The target was a DUF3883 domain-containing protein from Flavobacteriales.

Target sequence: MGILRKLTKGIQAFSNEVNKPSSFEKGEEFENYVREYLFPIEEYDLVHKTHDYHSNNGDYVESSLKPDFKFRDKKTKKEFYVEVKWRKGYYNRQHKVEWCNGQQLRRYKAIDKKEDKVFIVLGFGDKPARPEEIILFPMSSCNYTGLYDSFLDNYSFYVDKPVFSSYLWKLK

Starting nanobody, numbered sequentially along the chain: EVQLVESGGGLVQPGRSLTLSCAASGFLRAFPRVGWYRQAPGKQRELVAAIKRGRTTYADSVKGRFTISRDNAKNSIYLQMNSLRPEDTALYYCAARRGNEKTLYWGQGTQVTVSS

Backbone model:
């Protein structure tokens, strides 16, 4: 309780300072939320953070074929990947969210099958430090670049709790 | 958990307007689906209006007359009811569903009576 409140206050202070900037900076703010609040250092070690490959002409994505985060669960010692996506709002009248392209989908499925489990975190709202909805799903349960409301309903996560180990490894 | 408390019901004349409010005791933004339902005596509870991920739906009988809205900052859900008719007389319930939970959370209801 106290440590989660402290982390939340830190995220809010950071977000207020940075919330004026572009959509790129909002994506980075949500990655900070995921690391500090959803997968906190008290429960998860950070093995790798992909954003370290950064370029002025925007080739950052091509140099990073792995998901945004690789974590190790302190309780189970299992390593896993987390890919993080931020969206301001829901995409169209059919309640369908386009979260990735086909190449990304195939790549994440391959990593999930051949290397380590991959989880996807989607965040929605105006302010990355105060998401209106968080969707958390394993890559093994997703075969589509576009997600309908029924899928989102099944994987809607709390906006006021971290991801506990027992919850994470029971996701199907 | 969330507790939902409706208010704003009462006795009104046909053609008049009424605003219902629903106060939530928790983080309303953690509830992607919210709505208003109503139950007239001897009838089944029916959906009146809903918001799901920013999109609204309305029962045909109220479309164009009723408007649902939510204010996450105030932890509140509203139903603006215009051009009220005797057929709108019912006990009105606020409802919300959290993330991957399958059951709805319900308020206790507020009575709306439309008569001369």
């Amino acid at each position: 309780m106290g440590i989660l409140r402290k982390l939340t206050k830190g995220i809010q202070a950071f977000s207020n300072e940075v919330n004026k900037p572009s959509s790129f900076e909002k994506g980075e703010e949500f990655e900070n939320y995921v690391r500090e609040y959803l997968f906190p250092i008290e429960e998860y070690d950070l093995v790798h953070k992909t954003h370290d490959y950064h370029s002025n002409n925007g080739d950052y994505v091509e140099s990073s074929l792995k998901p945004d985060f690789k974590f190790r669960d302190k309780k189970t010692k299992k390593e896993f990947y987390v890919e993080v996506k931020w969206r301001k709002g829901y995409y169209n009248r059919q309640h369908k969210v386009e979260w990735c392209n086909g190449q990304q989908l195939r790549r994440y499925k391959a990593i999930d099958k051949k290397e380590d489990k991959v989880f996807i975190v989607l965040g929605f709202g105006d302010k990355p430090a105060r998401p209106e909805e968080i969707i958390l799903f394993p890559m093994s349960s997703c075969n589509y670049t576009g997600l309908y409301d029924s899928f989102l309903d099944n994987y809607s996560f709390y906006v006021d709790k971290p991801v506990f180990s027992s919850y994470l490894w029971k996701l199907k | 958990e969330v507790q939902l408390v409706e208010s704003g019901g009462g006795l009104v004349q046909p053609g008049r307007s009424l605003t219902l409010s629903c106060a939530a005791s928790g983080f309303l933004r953690a509830f992607p689906r919210v709505g208003w339902y109503r139950q007239a005596p001897g009838k089944q509870r029916e959906l009146v209006a809903a918001i799901k991920r920013g999109r609204t739906t309305y029962a045909d009988s109220v479309k164009g007359r009723f408007t649902i809205s939510r204010d996450n900052a105030k932890n509140s859900i509203y139903l603006q009811m215009n051009s009220l008719r005797p057929e709108d007389t019912a006990l009105y319930y606020c409802a919300a569903r959290r993330g991957n939970e399958k059951t709805l959370y319900w308020g206790q209801g507020t009575q709306v009576t439309v008569s001369s």

Nothing was measured experimentally; all structures and effects on binding were computed predictions.

Predicted binding of the first mutant, A30S/R53E, was far weaker than that of the starting design. Binder R53, in CDR2, had formed salt bridges with target E133, D149 and D153, whereas A30, in CDR1, had only grazed target V159. The mutant could not be placed reliably. Repulsion between glutamate and the acidic cluster was a likely cause, although the swaps were not separated.

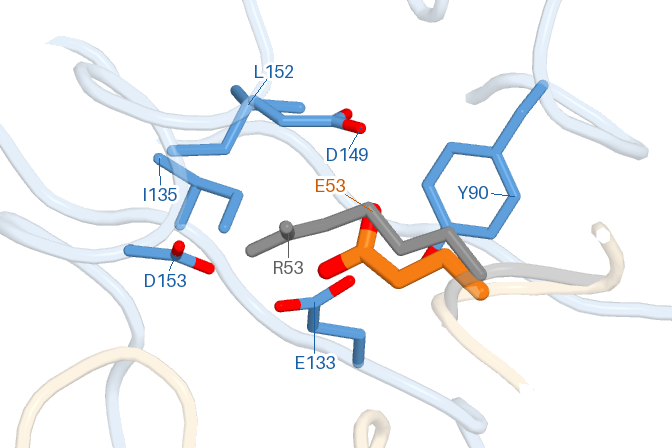
R53E overlaid on the earlier pose, with the old side chain gray, the new one orange and target residues, including E133, D149 and D153, blue. Each close-up shows one of several predicted models, with close polar atoms joined by dashes; the discussion ignores those that don't recur across predictions.

R53Q was expected to leave the starting design the better binder. Glutamine can donate hydrogen bonds but lacks the charge needed for arginine's salt bridges, and no dependable binding mode emerged. Polarity alone appeared insufficient for this acidic patch.

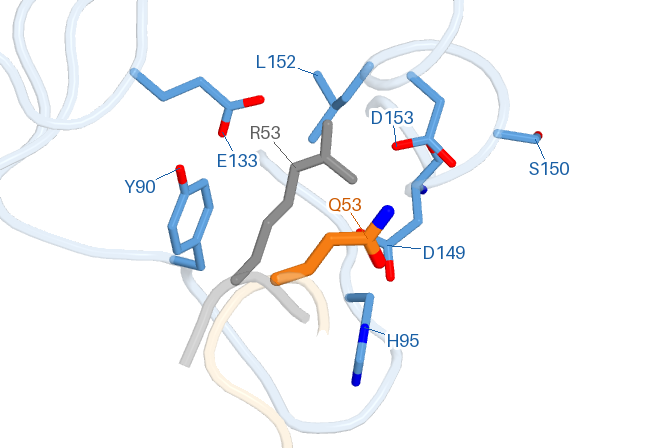
R53Q overlaid on the earlier pose, near target Y90, E133, D149 and D153.

With P32V, predicted affinity was greatly improved, and this mutant became the working design. Both proline and valine at this CDR1 position rested against target E133. The contact changes lay in CDR3: binder N100 gained a backbone hydrogen bond to target S156 and packing against F157, while binder R98 lost its contacts with target Y158 and D160. Removing proline's backbone constraint may have let the loops settle more favorably.

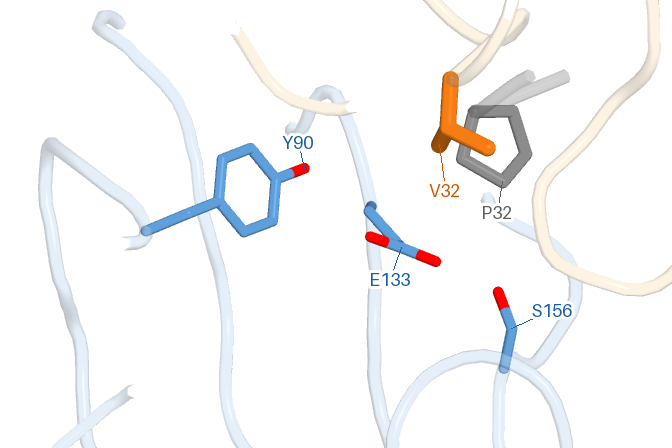
P32V with target Y90, E133 and S156.

G54D/K102R was modelled as an affinity-reducing change. In CDR2, D54 lay against target Y90 and Y91, where glycine had made no lasting contact, while the CDR3 swap removed a glancing contact with target D153. Binder R98 regained its salt bridge to target D160, but K52 lost packing on target D149 and N100 lost its backbone hydrogen bond to target S156. These losses may have outweighed the gains.

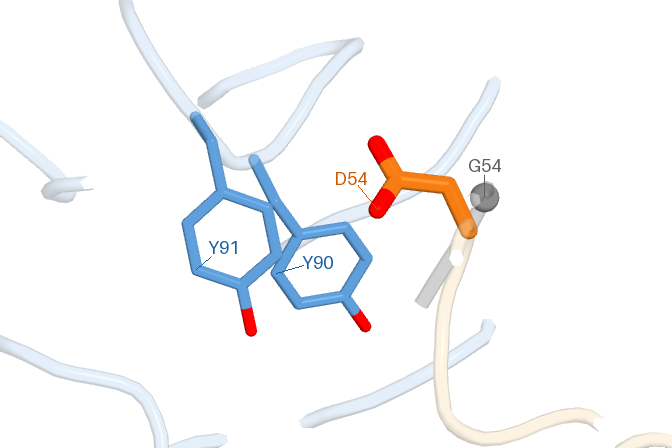
G54D with target Y90 and Y91.

Computed binding strength for V32P/T57N fell far below that of the working design. The restored proline still touched target E133, but the binder shifted and its N100 lost the hydrogen bond to target S156 and the packing against F157. Binder position 57 made no stable contact in either form. The reversal of the earlier gains pointed to proline, without excluding an effect of T57N.

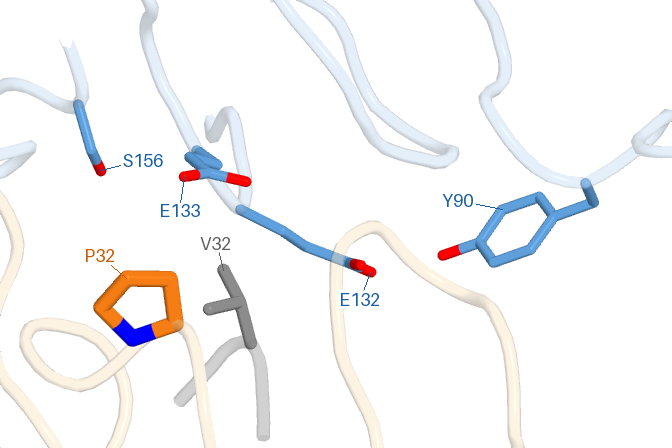
V32P with target Y90, E132, E133 and S156.

The working design was predicted to bind far better than its N100D mutant. Binder N100 had nestled against target S156, F157 and Y158, and with aspartate no convincing complex was found. Because the two side chains are nearly the same size, the likely problem was a negative charge placed against a partly aromatic surface close to acidic residues.

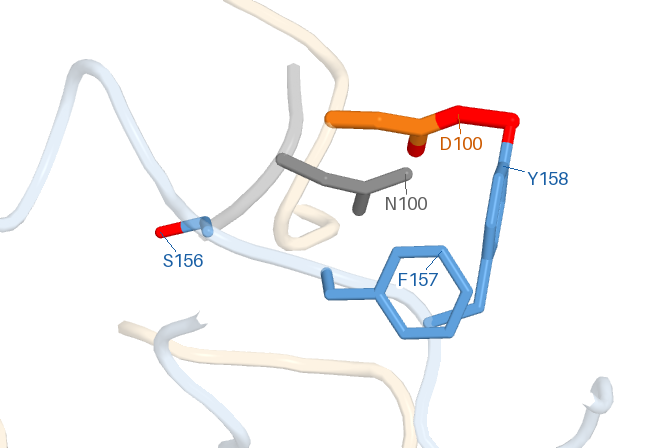
N100D with target S156, F157 and Y158.

For G54D alone, predicted affinity was compromised. The aspartate leaned on target Y90 and the pose shifted. Binder R53 and R98 gained contacts, but K52 lost packing on target D149, R97 its salt bridge with target D153, and N100 its backbone hydrogen bond to target S156. In this background, accommodating aspartate seemed to disturb more of the interface than it added.

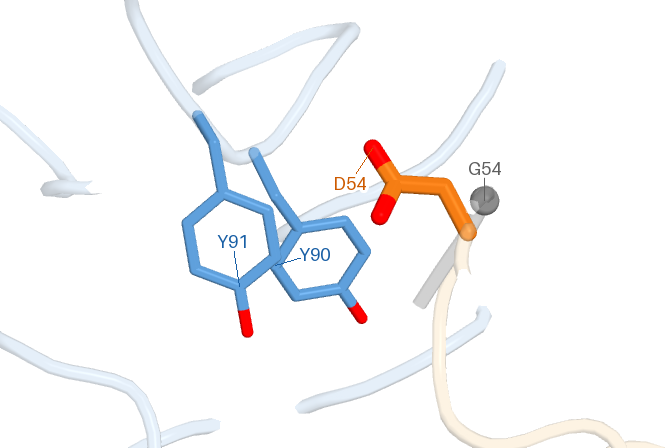
G54D beside target Y90 and Y91.

V32K/K102N was computed to reduce affinity sharply. Binder V32 had packed against target E133, and K102 had only brushed target D153; the mutant had no well-defined pose. Although lysine might seem a natural partner for E133, its long, charged chain may have fitted poorly where the compact valine sat. The contribution of K102N was unresolved.

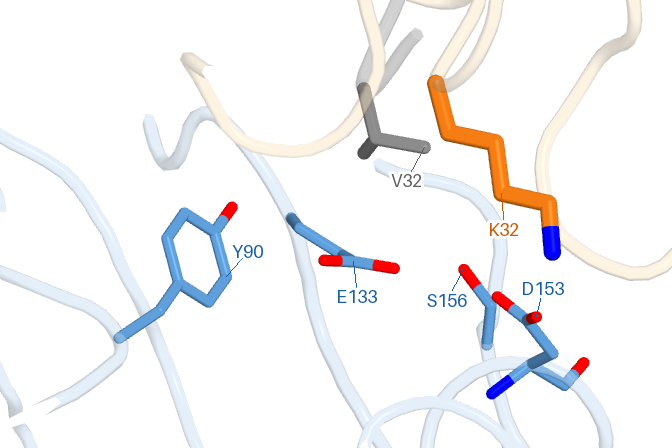
V32K with target Y90, E133, D153 and S156.

Modelled binding of R97F was much weaker than that of the working design. The swap removed the salt bridge from this CDR3 arginine to target D153, and the binder's placement became uncertain. A phenyl ring offers a carboxylate no complementary charge, which suggested that the ion pair mattered.

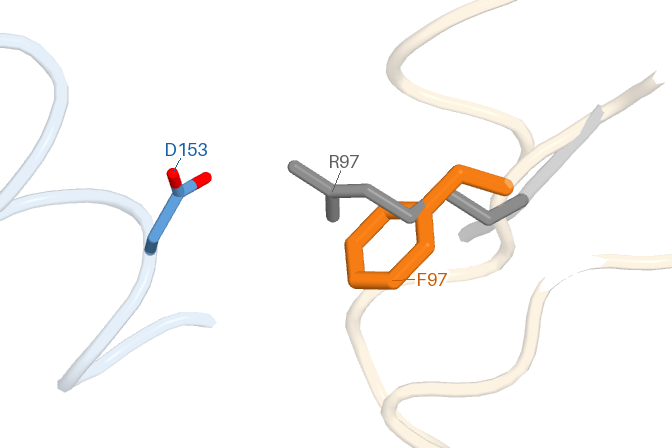
R97F overlaid on the earlier pose, beside target D153.

Adopting G99Q was expected to give a far poorer binder than the working design. G99, in CDR3, had only lightly touched target E133, D153 and S156, yet the mutant yielded no reliable complex. Glycine may have allowed a close approach or a backbone turn that glutamine could not reproduce.

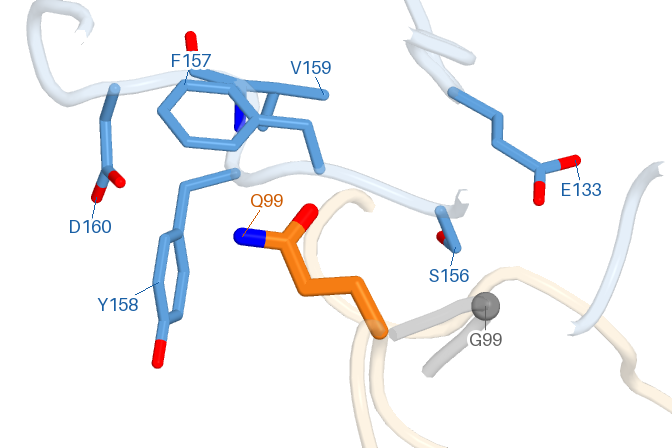
G99Q with target E133 and the stretch from S156 to D160.

Predicted affinity was severely compromised by R53S. Binder R53 had lain against target Y90 and L152 while pairing with E133, D149 and D153, and without it no credible pose remained. Serine has neither the reach nor the charge for that role, consistent with the result for glutamine.

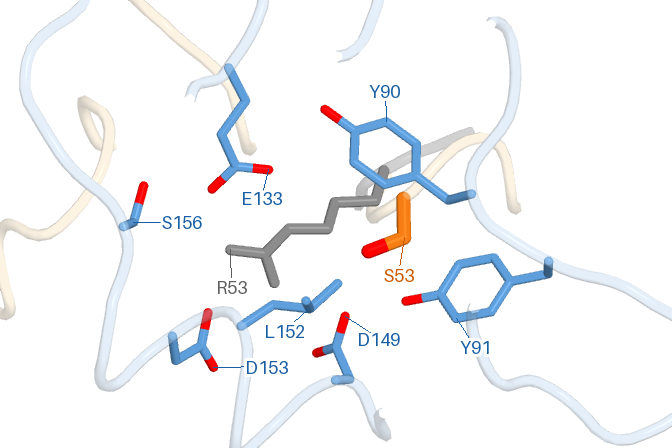
R53S overlaid on the earlier pose, among target Y90, E133, D149, L152 and D153.

R29S was predicted to be a strongly affinity-reducing swap. In CDR1, R29 had packed against target R130 despite their like charges, and the serine mutant could not be positioned with confidence. The packing of the long side chain was apparently worth more than any relief from repulsion.

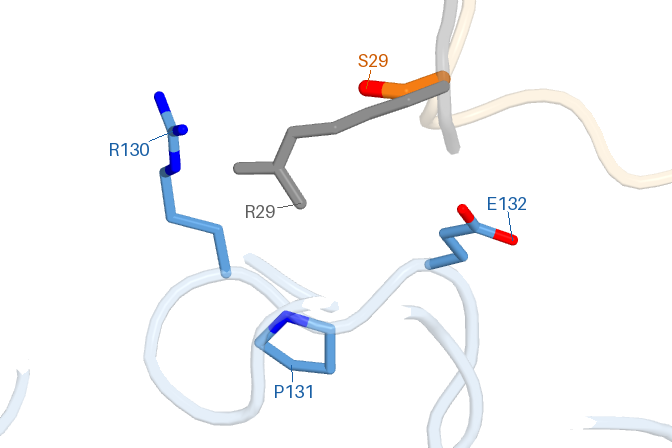
R29S overlaid on the earlier pose, near target R130, P131 and E132.

Computed binding strength for R33Y/G54D exceeded that of the working design, and both swaps were carried forward. Binder D54 now hydrogen-bonded to the backbone of target Y90 and Y91 as well as packing against Y90. Since G54D alone had been unfavorable, R33Y made the difference in the presence of D54, though it was never tested by itself. Neither arginine nor tyrosine at this CDR1 position made a persistent target contact, so the effect was presumably indirect, perhaps through loop positioning.

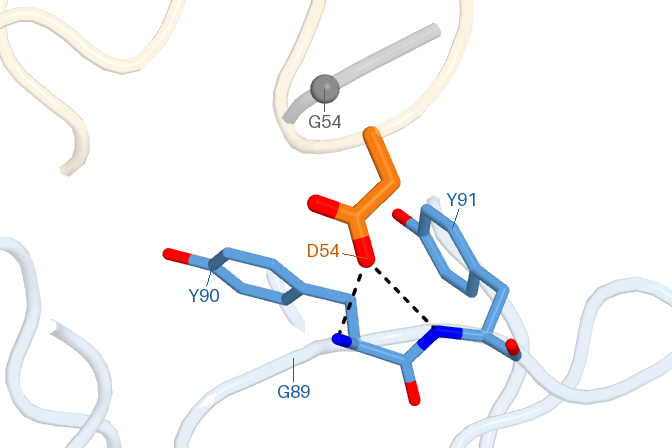
G54D with target G89, Y90 and Y91.

R29S/D54P was expected to leave the new working design by far the better binder. Binder R29 had packed against target R130 and E132, and D54 had bonded to the backbone of target Y90 and Y91. The mutant found no settled pose. R29S had already been damaging alone, and proline, which stiffens the loop and lacks a hydrogen-bonding side chain, may have added to the loss.

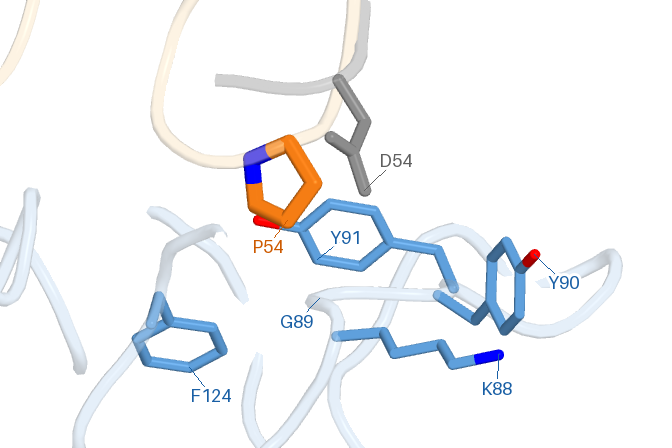
D54P with target K88, G89, Y90, Y91 and F124.

With V32L/G99V, modelled affinity declined. L32 kept the contact with target E133, but V99 lost glycine's backbone hydrogen bond to target S156 and only skimmed the surface. Binder N100 gained a bond to the backbone of that serine, while R53 and D54 lost contacts with target Y91 and R97 lost its salt bridge to target D153. Added bulk at either site may have displaced the neighboring loops.

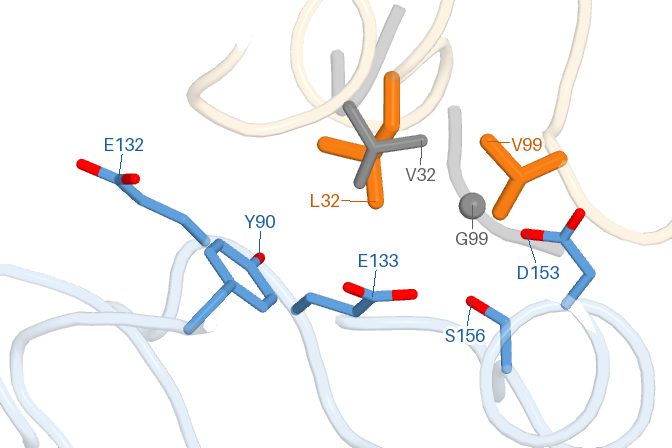
V32L/G99V with target Y90, E132, E133, D153 and S156.

D54Q/N100R was an affinity-lowering change in the predictions. Binder Q54 retained the packing and backbone bond at target Y90 but not the bond to Y91. Binder R100 kept asparagine's contacts and added others, including hydrogen bonds to target Y158 and Y167. This richer network did not explain the decline; the lost Y91 bond or the cost of ordering longer side chains may have contributed.

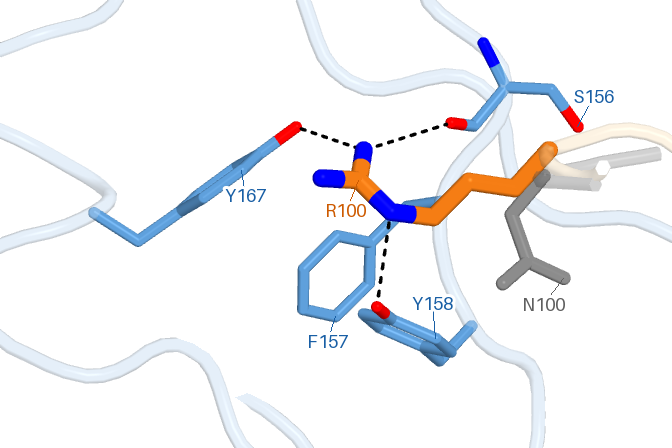
N100R with target S156, F157, Y158 and Y167.

Predicted binding of R29K/G99A was far weaker than that of the working design. Lysine preserved the charge of binder R29 but not its packing against target R130 and E132. A99 touched target E133 instead of bonding to S156, and binder D54 lost its bond to target Y91. Both swaps were chemically conservative, yet each removed a contact, and either could have been responsible.

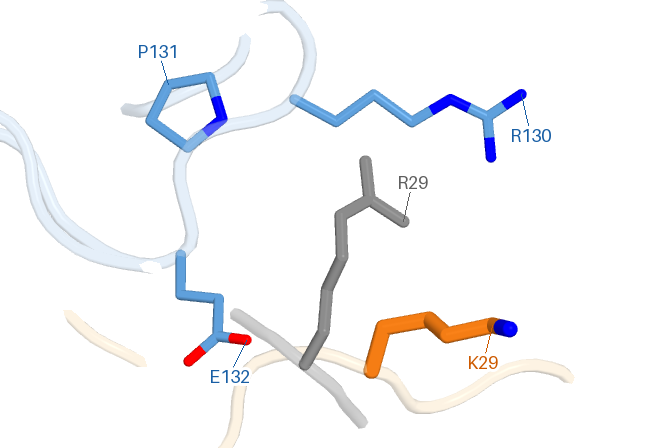
R29K with target R130, P131 and E132.

The working design was also expected to bind far more strongly than R29H/G99S. Binder H29 kept the packing against target R130 and E132 and added a hydrogen bond to R130. In CDR3, however, S99 traded the bond to target S156 for contact with E133, R97 lost its salt bridge to target D153, and N100 lost its bond to target S156 and packing on F157. This pattern implicated the loss of glycine, although G99S was not tested alone.

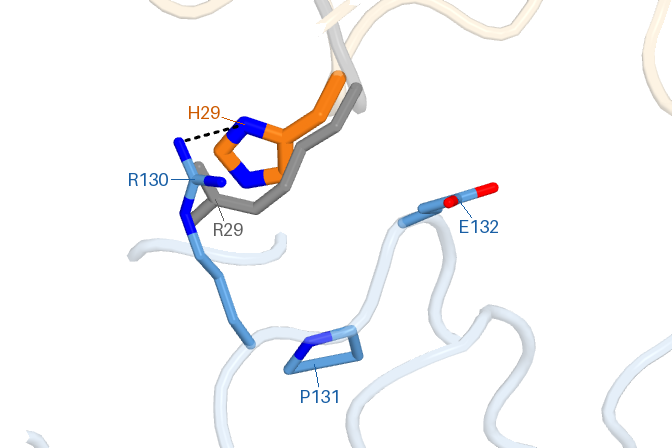
R29H with target R130, P131 and E132.

The best design overall was P32V/R33Y/G54D, which had a confidently modelled interface and was predicted to bind far better than the starting nanobody.

Final sequence: EVQLVESGGGLVQPGRSLTLSCAASGFLRAFVYVGWYRQAPGKQRELVAAIKRDRTTYADSVKGRFTISRDNAKNSIYLQMNSLRPEDTALYYCAARRGNEKTLYWGQGTQVTVSS

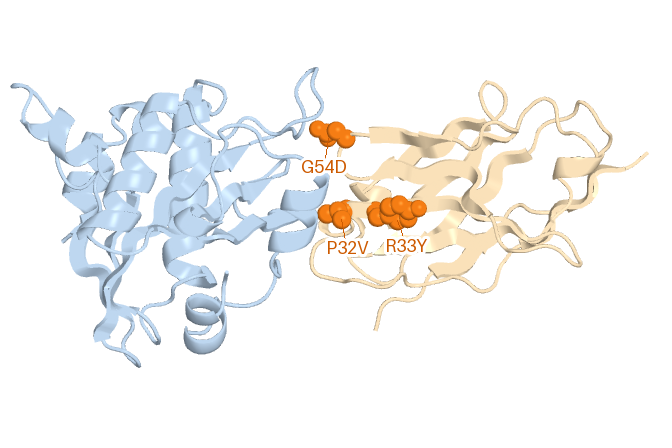
The final complex, with the target pale blue, the binder pale orange and the side chains of P32V/R33Y/G54D as orange spheres.

Overall, the predictions favored a binder that met the target's acidic cluster with positive side chains: R53 paired with target E133, D149 and D153, K52 with D149 and D153, and R97 with D153. In CDR1, they favored a compact valine at position 32 against target E133 and arginine at 29 along target R130 and E132. In CDR3, glycine at 99 and neutral asparagine at 100 bonded through their backbones to target S156, with N100 also resting on target F157 and Y158. In CDR2, R55 lay against target Y91 and H95, and aspartate at 54 engaged the backbone of target Y90 and Y91, but was favored only alongside tyrosine at binder position 33.

The predictions argued against removing the positive charge at binder positions 53 or 97, shortening R29 to serine, restoring proline at 32, placing aspartate at 100, or adding a side chain at 99. Extra contacts at one position were a poor guide to predicted affinity when existing ones were lost elsewhere.